Changing a nanobody against a metal-sensitive repressor

The target is a metal-sensitive transcriptional repressor from Thermosporothrix: MKEQERYEYLRRQIRKECKRIRQLLRDGVTPEHARTIRRCNQRIAQCVLQLDQCIGRDRTDDILARIYIRLGLVNVNVRSLTPSVIAEIHE

The starting binder is a nanobody, numbered sequentially along its chain: QVQLVESGGGLVQAGGSLRLSCAASGSIDTLFVVGWYRQAPGKQREVVATSRLLGATNYADSVKGRFTISRDNDKNTVDLQMNNLKPEDTADYYCRAAELNRDGSLKTYWGQGTQVTVSS

Co-folded model of the target and the binder:
């Protein structure tokens, strides 16, 4: 019961941050937007660590993949971003 | 079909550094997850560091602050910079990539591994 509620909460938080990243990417990636994306990714990383402990890495990756597909994040052309923006996003 | 080849392993003194590289046959920018795992003798394979497409970098607690995963688009490699190495870091290190299919499934590829030995 408590484990299922924690699982659902972590999924919702990850999806929320991914939506924010999607919007920032749609707005055009400035240095400020890249820093904001990095902060979103840091929050996602903390949620992912907790999910890994609950359900393991493979199932956690599946959840993130489904979120990326539903939000259209897999369609982003990463190669059109500058190297400095890419580095900031992945920090 | 993605092929992964690791390099950079070897013998190093405690406190030393190594840089592992994982060369990919396809573009690493389009892979959903790339990362490094390790397996010490008699232990289960464990995650060391991962990098998600447009996303978070995650590290095992035991390596935070000492290891850095990075992508090198010029060399098309996923690198693991390992600093302040300890004997407990001794393991076979494996590169992993996950390719996201259009139906939402993940296809995982593993390299053959590179040995890291840290002596005291």
């Amino acid at each position: 019961m408590k484990e299922q509620e924690r699982y659902e909460y972590l999924r919702r938080q990850i999806r929320k941050e991914c939506k924010r990243i999607r919007q920032l990417l749609r707005d055009g990636v400035t240095p400020e937007h890249a820093r904001t994306i990095r902060r979103c990714n840091q929050r996602i990383a903390q949620c992912v660590l907790q999910l890994d402990q609950c359900i393991g890495r493979d199932r956690t990756d599946d959840i993130l993949a489904r979120i990326y597909i539903r939000l259209g994040l897999v369609n982003v052309n990463v190669r059109s971003l500058t190297p400095s923006v890419i580095a900031e996003i992945h920090e | 079909q993605v092929q992964l080849v690791e390099s950079g392993g070897g013998l190093v003194q405690a406190g030393g550094s190594l840089r592992l590289s994982c060369a990919a046959s396809g573009s690493i920018d389009t892979l959903f997850v790339v990362g490094w795992y390790r397996q010490a003798p008699g232990k289960q394979r464990e995650v060391v560091a991962t990098s998600r497409l447009l996303g978070a970098t995650n590290y095992a607690d035991s390596v935070k602050g000492r290891f850095t995963i990075s992508r090198d688009n010029d060399k098309n490699t996923v690198d693991l910079q390992m600093n302040n190495l300890k004997p407990e870091d001794t393991a076979d290190y494996y590169c992993r990539a996950a390719e996201l299919n259009r139906d939402g499934s993940l296809k995982t590829y593993w390299g053959q591994g590179t040995q890291v030995t840290v002596s005291s």

All structures and binding outcomes here are computer predictions, not laboratory measurements.

Round 1. Binder G55 in CDR2 grazes target N41 and Y68, and G104 in CDR3 grazes target A65 and I69. With G55L/G104P, is binding tightened or loosened?

Result: Loosened, by the prediction, so the start remains the working design. No reliable pose emerges to explain why. Either glycine may provide room or backbone freedom that its loop needs.

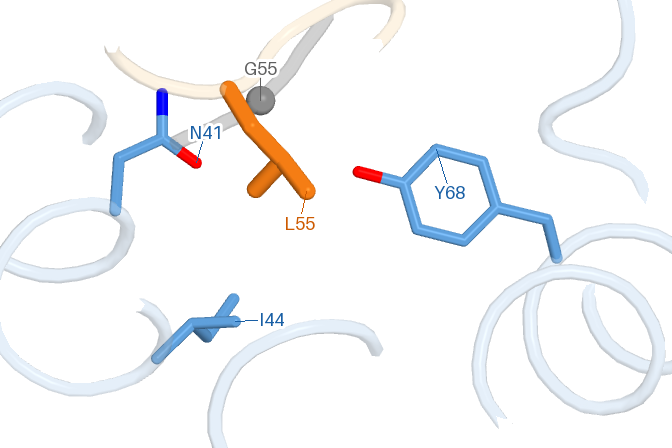
G55L beside target N41, I44 and Y68, with the old side chain gray, the new one orange and target residues blue. These views use one predicted model apiece and draw its polar contacts as dashes; the text follows the consensus of the predictions, so the two can differ.

Round 2. Binder A56 in CDR2 rests on target A45, while T108 in CDR3 makes no lasting contact. Does binding rise after A56V/T108Y?

Result: Yes, predicted binding rises sharply, and this becomes the working design. V56 lies against target N41, I44 and A45, and Y108 against target D58. Nearby, binder L54 gains a backbone hydrogen bond to target N41 and R96 a salt bridge to target D58, though some packing elsewhere is lost. Both larger side chains probably cover more helix surface, and the credit cannot be divided.

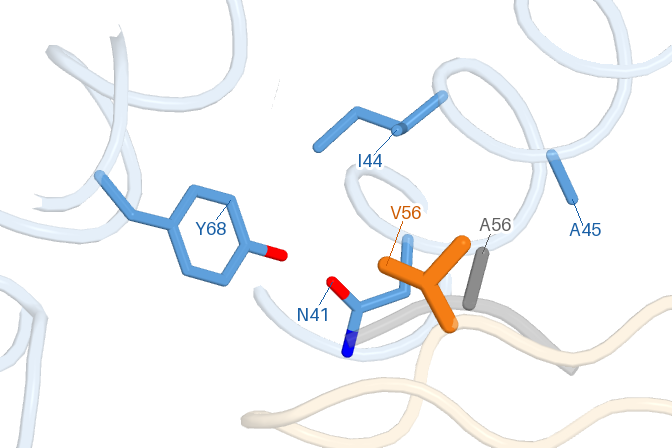
A56V with target N41, I44, A45 and Y68.

Round 3. Binder I28 in CDR1 has no stable contact. L53 in CDR2 packs against target Y68 and hydrogen-bonds to it through the backbone. Is binding better after I28T/L53I, or not?

Result: Not. It is predicted to be worse, and the pair is dropped. T28 stays clear of the target. I53 touches target Y68 and N77 but lacks the hydrogen bond, and binder L54 loses target L73. Isoleucine branches close to the backbone, which may unsettle this loop.

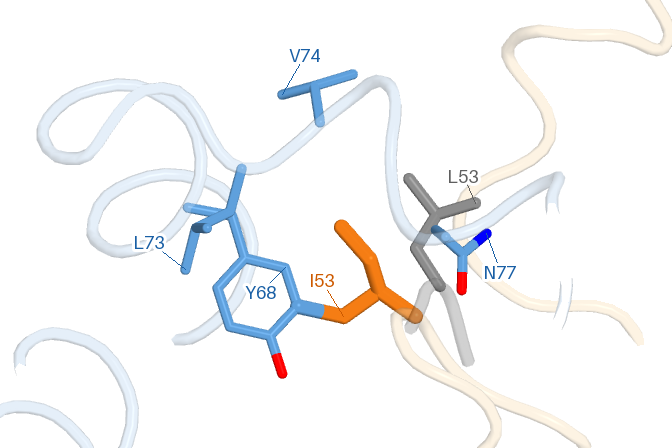
L53I with target Y68, L73, V74 and N77.

Round 4. Binder D29 in CDR1 forms a salt bridge with target R79, and Y108 leans on target D58. Does D29L/Y108W compromise binding relative to the working design?

Result: No, it roughly matches it in the prediction, and the working design stays. L29 has no lasting contact, while W108 still covers target D58. The salt bridge seems dispensable and either ring adequate, unless the two effects cancel.

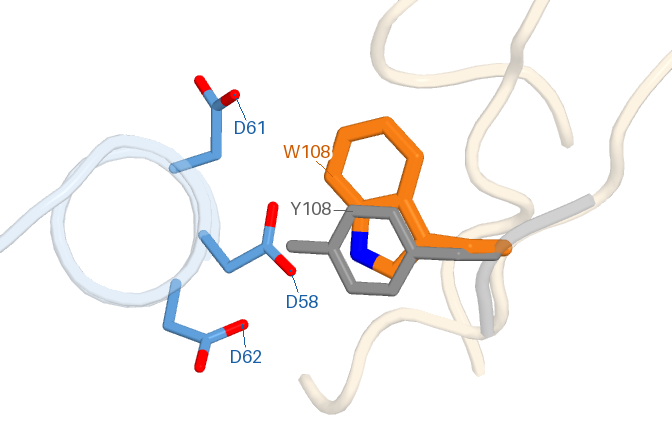
Y108W with target D58, D61 and D62.

Round 5. Binder L54 nestles against target Y68, L73 and V76, its backbone bonded to target N41. In CDR3, L100 meets target I69 and V74. How would L54F/L100Y change the binder's engagement with the target?

Result: It weakens predicted engagement, so both leucines stay. The binder shifts, with F54 now against target C18, I44, L64 and Y68, and Y100 keeping only target I69. One or both rings may be too bulky for the nonpolar surfaces that leucine fits.

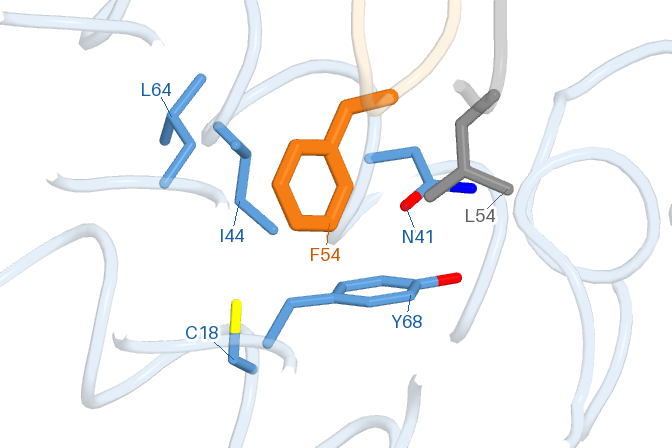
L54F with target C18, N41, I44, L64 and Y68, the old binder laid onto the new pose.

Round 6. Binder I28 makes no stable contact. R52 in CDR2 forms a salt bridge with target D61 but also sits near the positive target R57. With I28T/R52D, is binding tightened or loosened?

Result: Tightened, by the prediction, giving a new working design. Binder D52 packs against and hydrogen-bonds to target Y68, although binder L53 loses its own bond there. Binder R96 picks up the bridge to target D61. Since T28 still makes no contact, relief of the charge repulsion and the new bond are the likelier causes.

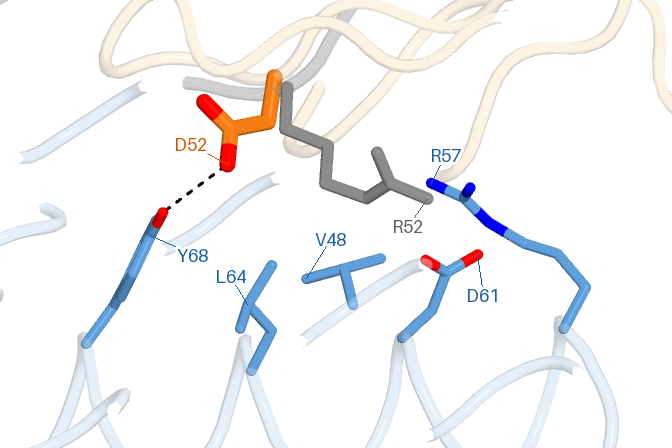
R52D with target V48, R57, D61, L64 and Y68.

Round 7. Binder N58 in CDR2 touches target A45 and V48 and hydrogen-bonds to the A45 backbone. R96 in CDR3 bridges to target D58 and D61. Does binding rise after N58R/R96T?

Result: No, predicted binding falls steeply, and neither replacement is kept. With no trustworthy pose, the cause is uncertain. Threonine cannot make the salt bridges, and a long, charged arginine may suit the nonpolar patch around target A45 poorly.

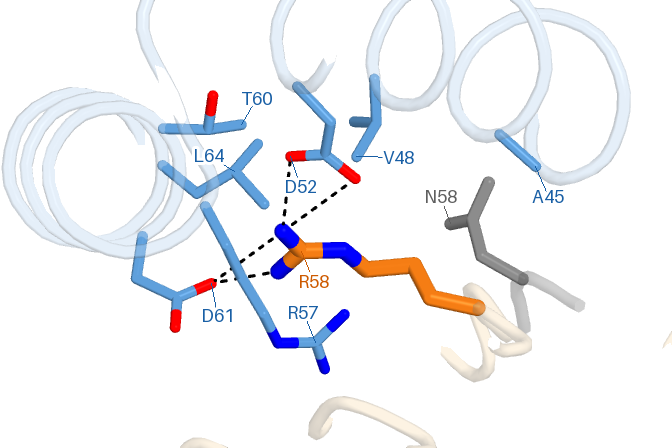
N58R with target A45, V48, D52, R57, T60, D61 and L64.

Round 8. Binder V33 in CDR1 only brushes target R57 and D61. Is binding better after V33K, or not?

Result: Better, yes, as modelled, and K33 joins the working design. The lysine takes over the salt bridge to target D61 from binder R96. The pose shifts, and target D61 also gains packing from binder F32 and a hydrogen bond from Y108. This lone replacement earns the credit, probably by placing a positive charge where it readily reaches the acid.

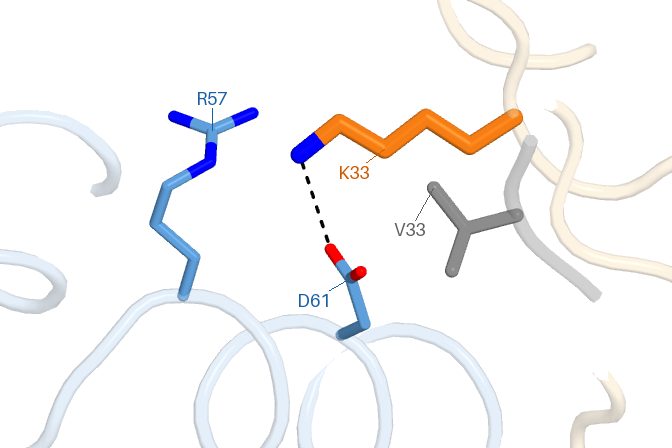
V33K with target R57 and D61.

Round 9. Binder T57 in CDR2 makes glancing contact with target A45. Does T57I compromise binding relative to the working design?

Result: No, the two are predicted to bind about equally, and T57 stays. Isoleucine also just grazes target A45, although binder L54 gains contact with target I21. The side chain probably lies too far out for extra nonpolar surface to help.

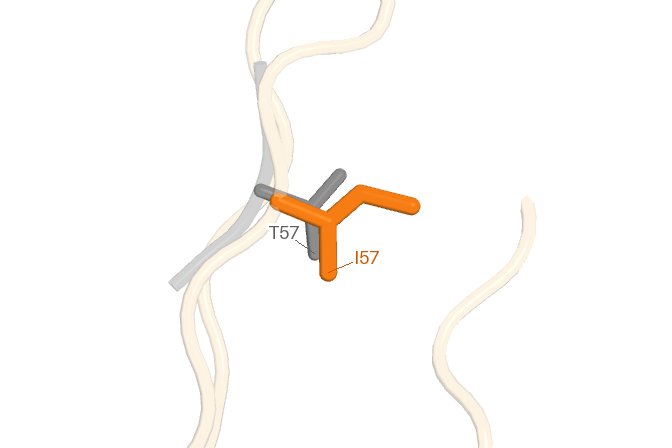
T57I, with no target residue close enough to be drawn.

Round 10. Binder D29 now has no lasting contact, and G104 skims target I69. How would D29T/G104A change the binder's engagement with the target?

Result: It leaves predicted engagement about the same, and the pair is set aside. T29 stays free, and A104 merely brushes target R66 and I69. Both positions appear peripheral, and 104 seems to accept at least a methyl group.

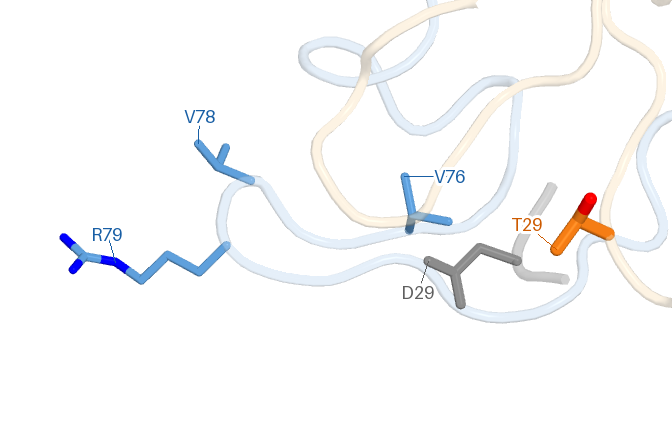
D29T with target V76, V78 and R79.

Round 11. Binder D52 packs against and hydrogen-bonds to target Y68, while G55 grazes target N41. With D52M/G55R, is binding tightened or loosened?

Result: Greatly loosened, by the prediction, so the working design stands. In a shifted pose, M52 lies on target D61 and L64, and R55 reaches target I89 and H90. Losing the bond to target Y68 may be costly. So may bulk at binder position 55, as round 1 also suggests, though neither round tests it alone.

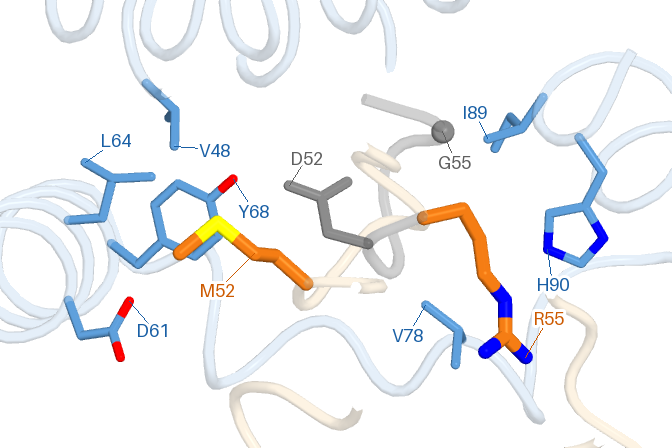
D52M/G55R with target V48, D61, L64, Y68, V78, I89 and H90.

Round 12. Binder N58 bonds to the target A45 backbone and touches A45 and L49. Binder Y108 covers target D58 and hydrogen-bonds to target D61. Does binding rise after N58Q/Y108K?

Result: No, predicted binding falls, and both are discarded. The pose moves. Q58 keeps the backbone bond but trades target L49 for V48, while K108 forms a salt bridge with target D58. That charge pair may not repay the loss of the ring and its hydrogen bond, though the longer glutamine could also contribute.

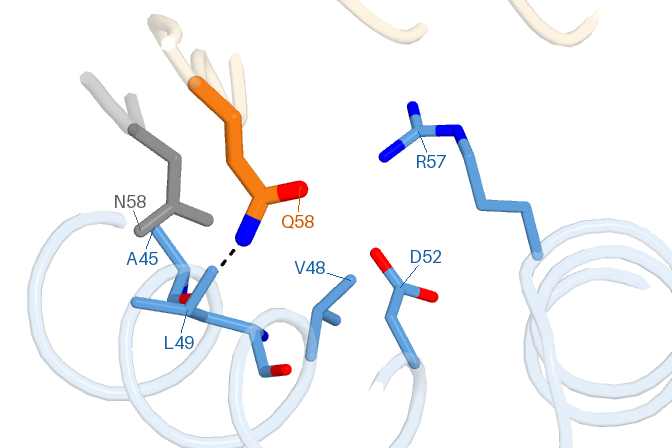
N58Q with target A45, V48, L49, D52 and R57.

Round 13. Binder T28 has no steady hold on the target. Is binding better after T28V, or not?

Result: Not better; it is essentially unchanged in the prediction, and T28 remains. Valine makes no stable contact either, so the threonine hydroxyl probably adds little. Binder L100 loses target V76 without evident cost.

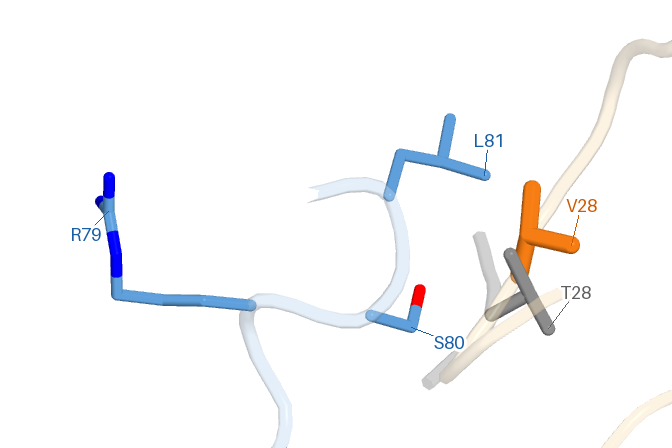
T28V with target R79, S80 and L81.

Round 14. Binder V56 sits against target N41, I44 and A45, and Y108 engages target D58 and D61. Does V56A/Y108T compromise binding relative to the working design?

Result: Yes, it severely compromises predicted binding and is rejected. No dependable pose is found. This reverses round 2 and suggests that the later replacements cannot make up for the contacts of one or both side chains.

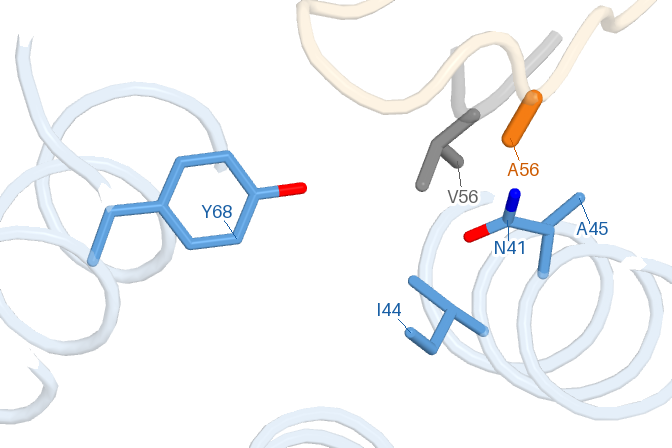
V56A with target N41, I44, A45 and Y68.

Round 15. Binder T28 still lacks a lasting partner on the target. How would T28Y change the binder's engagement?

Result: It leaves modelled engagement much as it was, so threonine stays. The pose shifts and binder L100 loses target V76, but even tyrosine finds no stable contact. Position 28 seems to lie outside the interface, which supports R52D as the useful part of round 6.

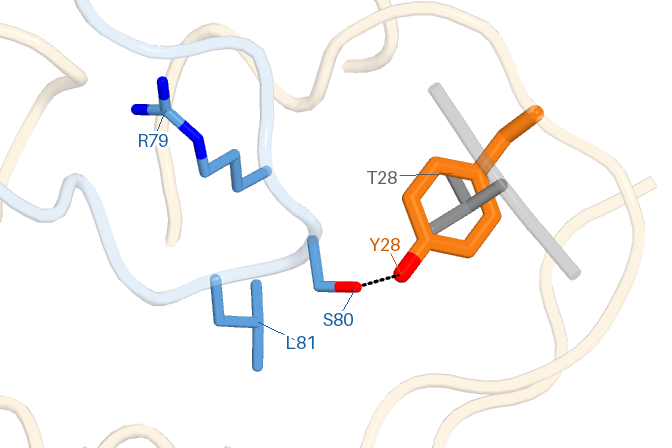
T28Y with target R79, S80 and L81.

Round 16. Binder N58 touches target A45 and L49 and bonds to the A45 backbone, while R96 bridges to target D58. With N58L/R96H, is binding tightened or loosened?

Result: Seemingly neither, by the prediction, and the working design is retained. In a shifted pose, L58 keeps the packing without the hydrogen bond, and H96 has no steady contact. Both polar links appear expendable, perhaps because K33 now pairs with target D61. Round 7 lacked that lysine and put a charge at binder position 58, either of which might explain the different outcome.

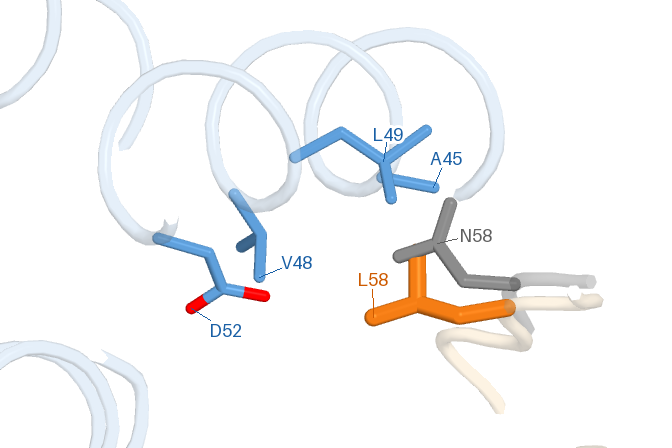
N58L with target A45, V48, L49 and D52.

Round 17. Binder D29 has no stable contact, and binder D52 holds target Y68 by packing and a hydrogen bond. Does binding rise after D29S/D52R?

Result: No, predicted binding falls sharply, and the pair is dropped. S29 stays free. R52 bridges to target D61 and touches L64, but the pose shifts and binder R96 and Y108 both lose target D58. Earlier replacements at 29 appeared harmless, so arginine is the likelier cause. It gives up the side-chain bond to target Y68 and may compete with binder K33 for the same acid.

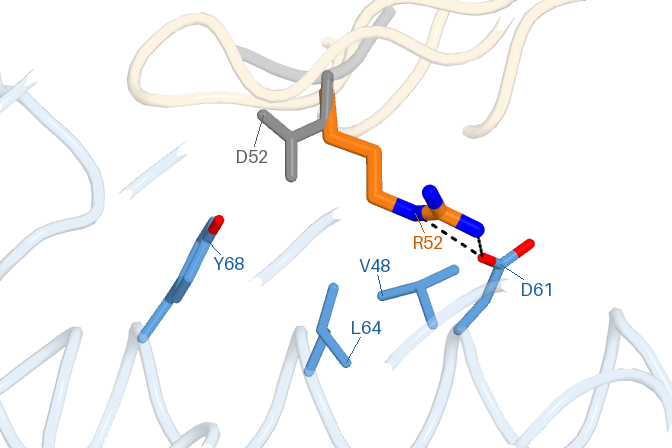
D52R with target V48, D61, L64 and Y68.

The best design overall comes from round 8 and carries I28T/V33K/R52D/A56V/T108Y. It has a confidently modelled interface and is predicted to bind far better than the start: QVQLVESGGGLVQAGGSLRLSCAASGSTDTLFKVGWYRQAPGKQREVVATSDLLGVTNYADSVKGRFTISRDNDKNTVDLQMNNLKPEDTADYYCRAAELNRDGSLKYYWGQGTQVTVSS

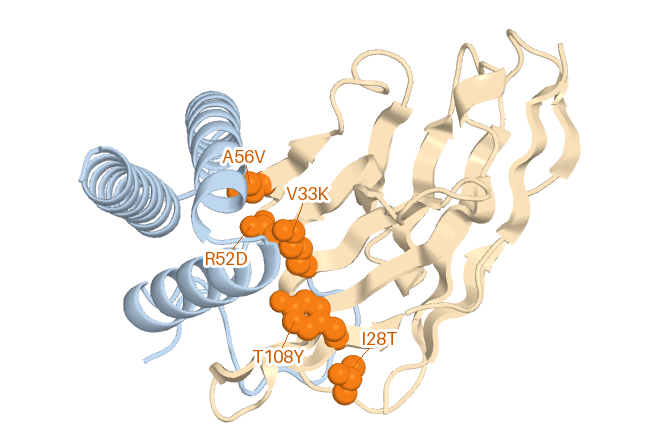
The final complex, target pale blue and binder pale orange, with side chains that differ from the start as orange spheres.

Against this target, the predictions favor a binder that combines nonpolar packing with a few well-placed polar groups. Target D61 suits a lysine at binder position 33, the only gain traced to a single replacement. Target Y68 appears to prefer a short hydrogen-bonding aspartate at binder 52. Valine at binder 56 covers target N41, I44 and A45, and an aromatic ring at binder 108 covers target D58. Binder F32, L53, L54, L100 and L106 supply the main nonpolar packing, along the target helix from D61 to I69 and the loop beyond. Binder positions 28, 29 and 57 offer little, and 58 and 96 tolerate some change.

The predictions discourage long side chains at binder 52, bulk at 55, isoleucine at 53, rings at 54 and 100, arginine at 58, and giving up the valine at 56 or the ring at 108. Each warning comes from paired replacements, so the individual blame remains an inference.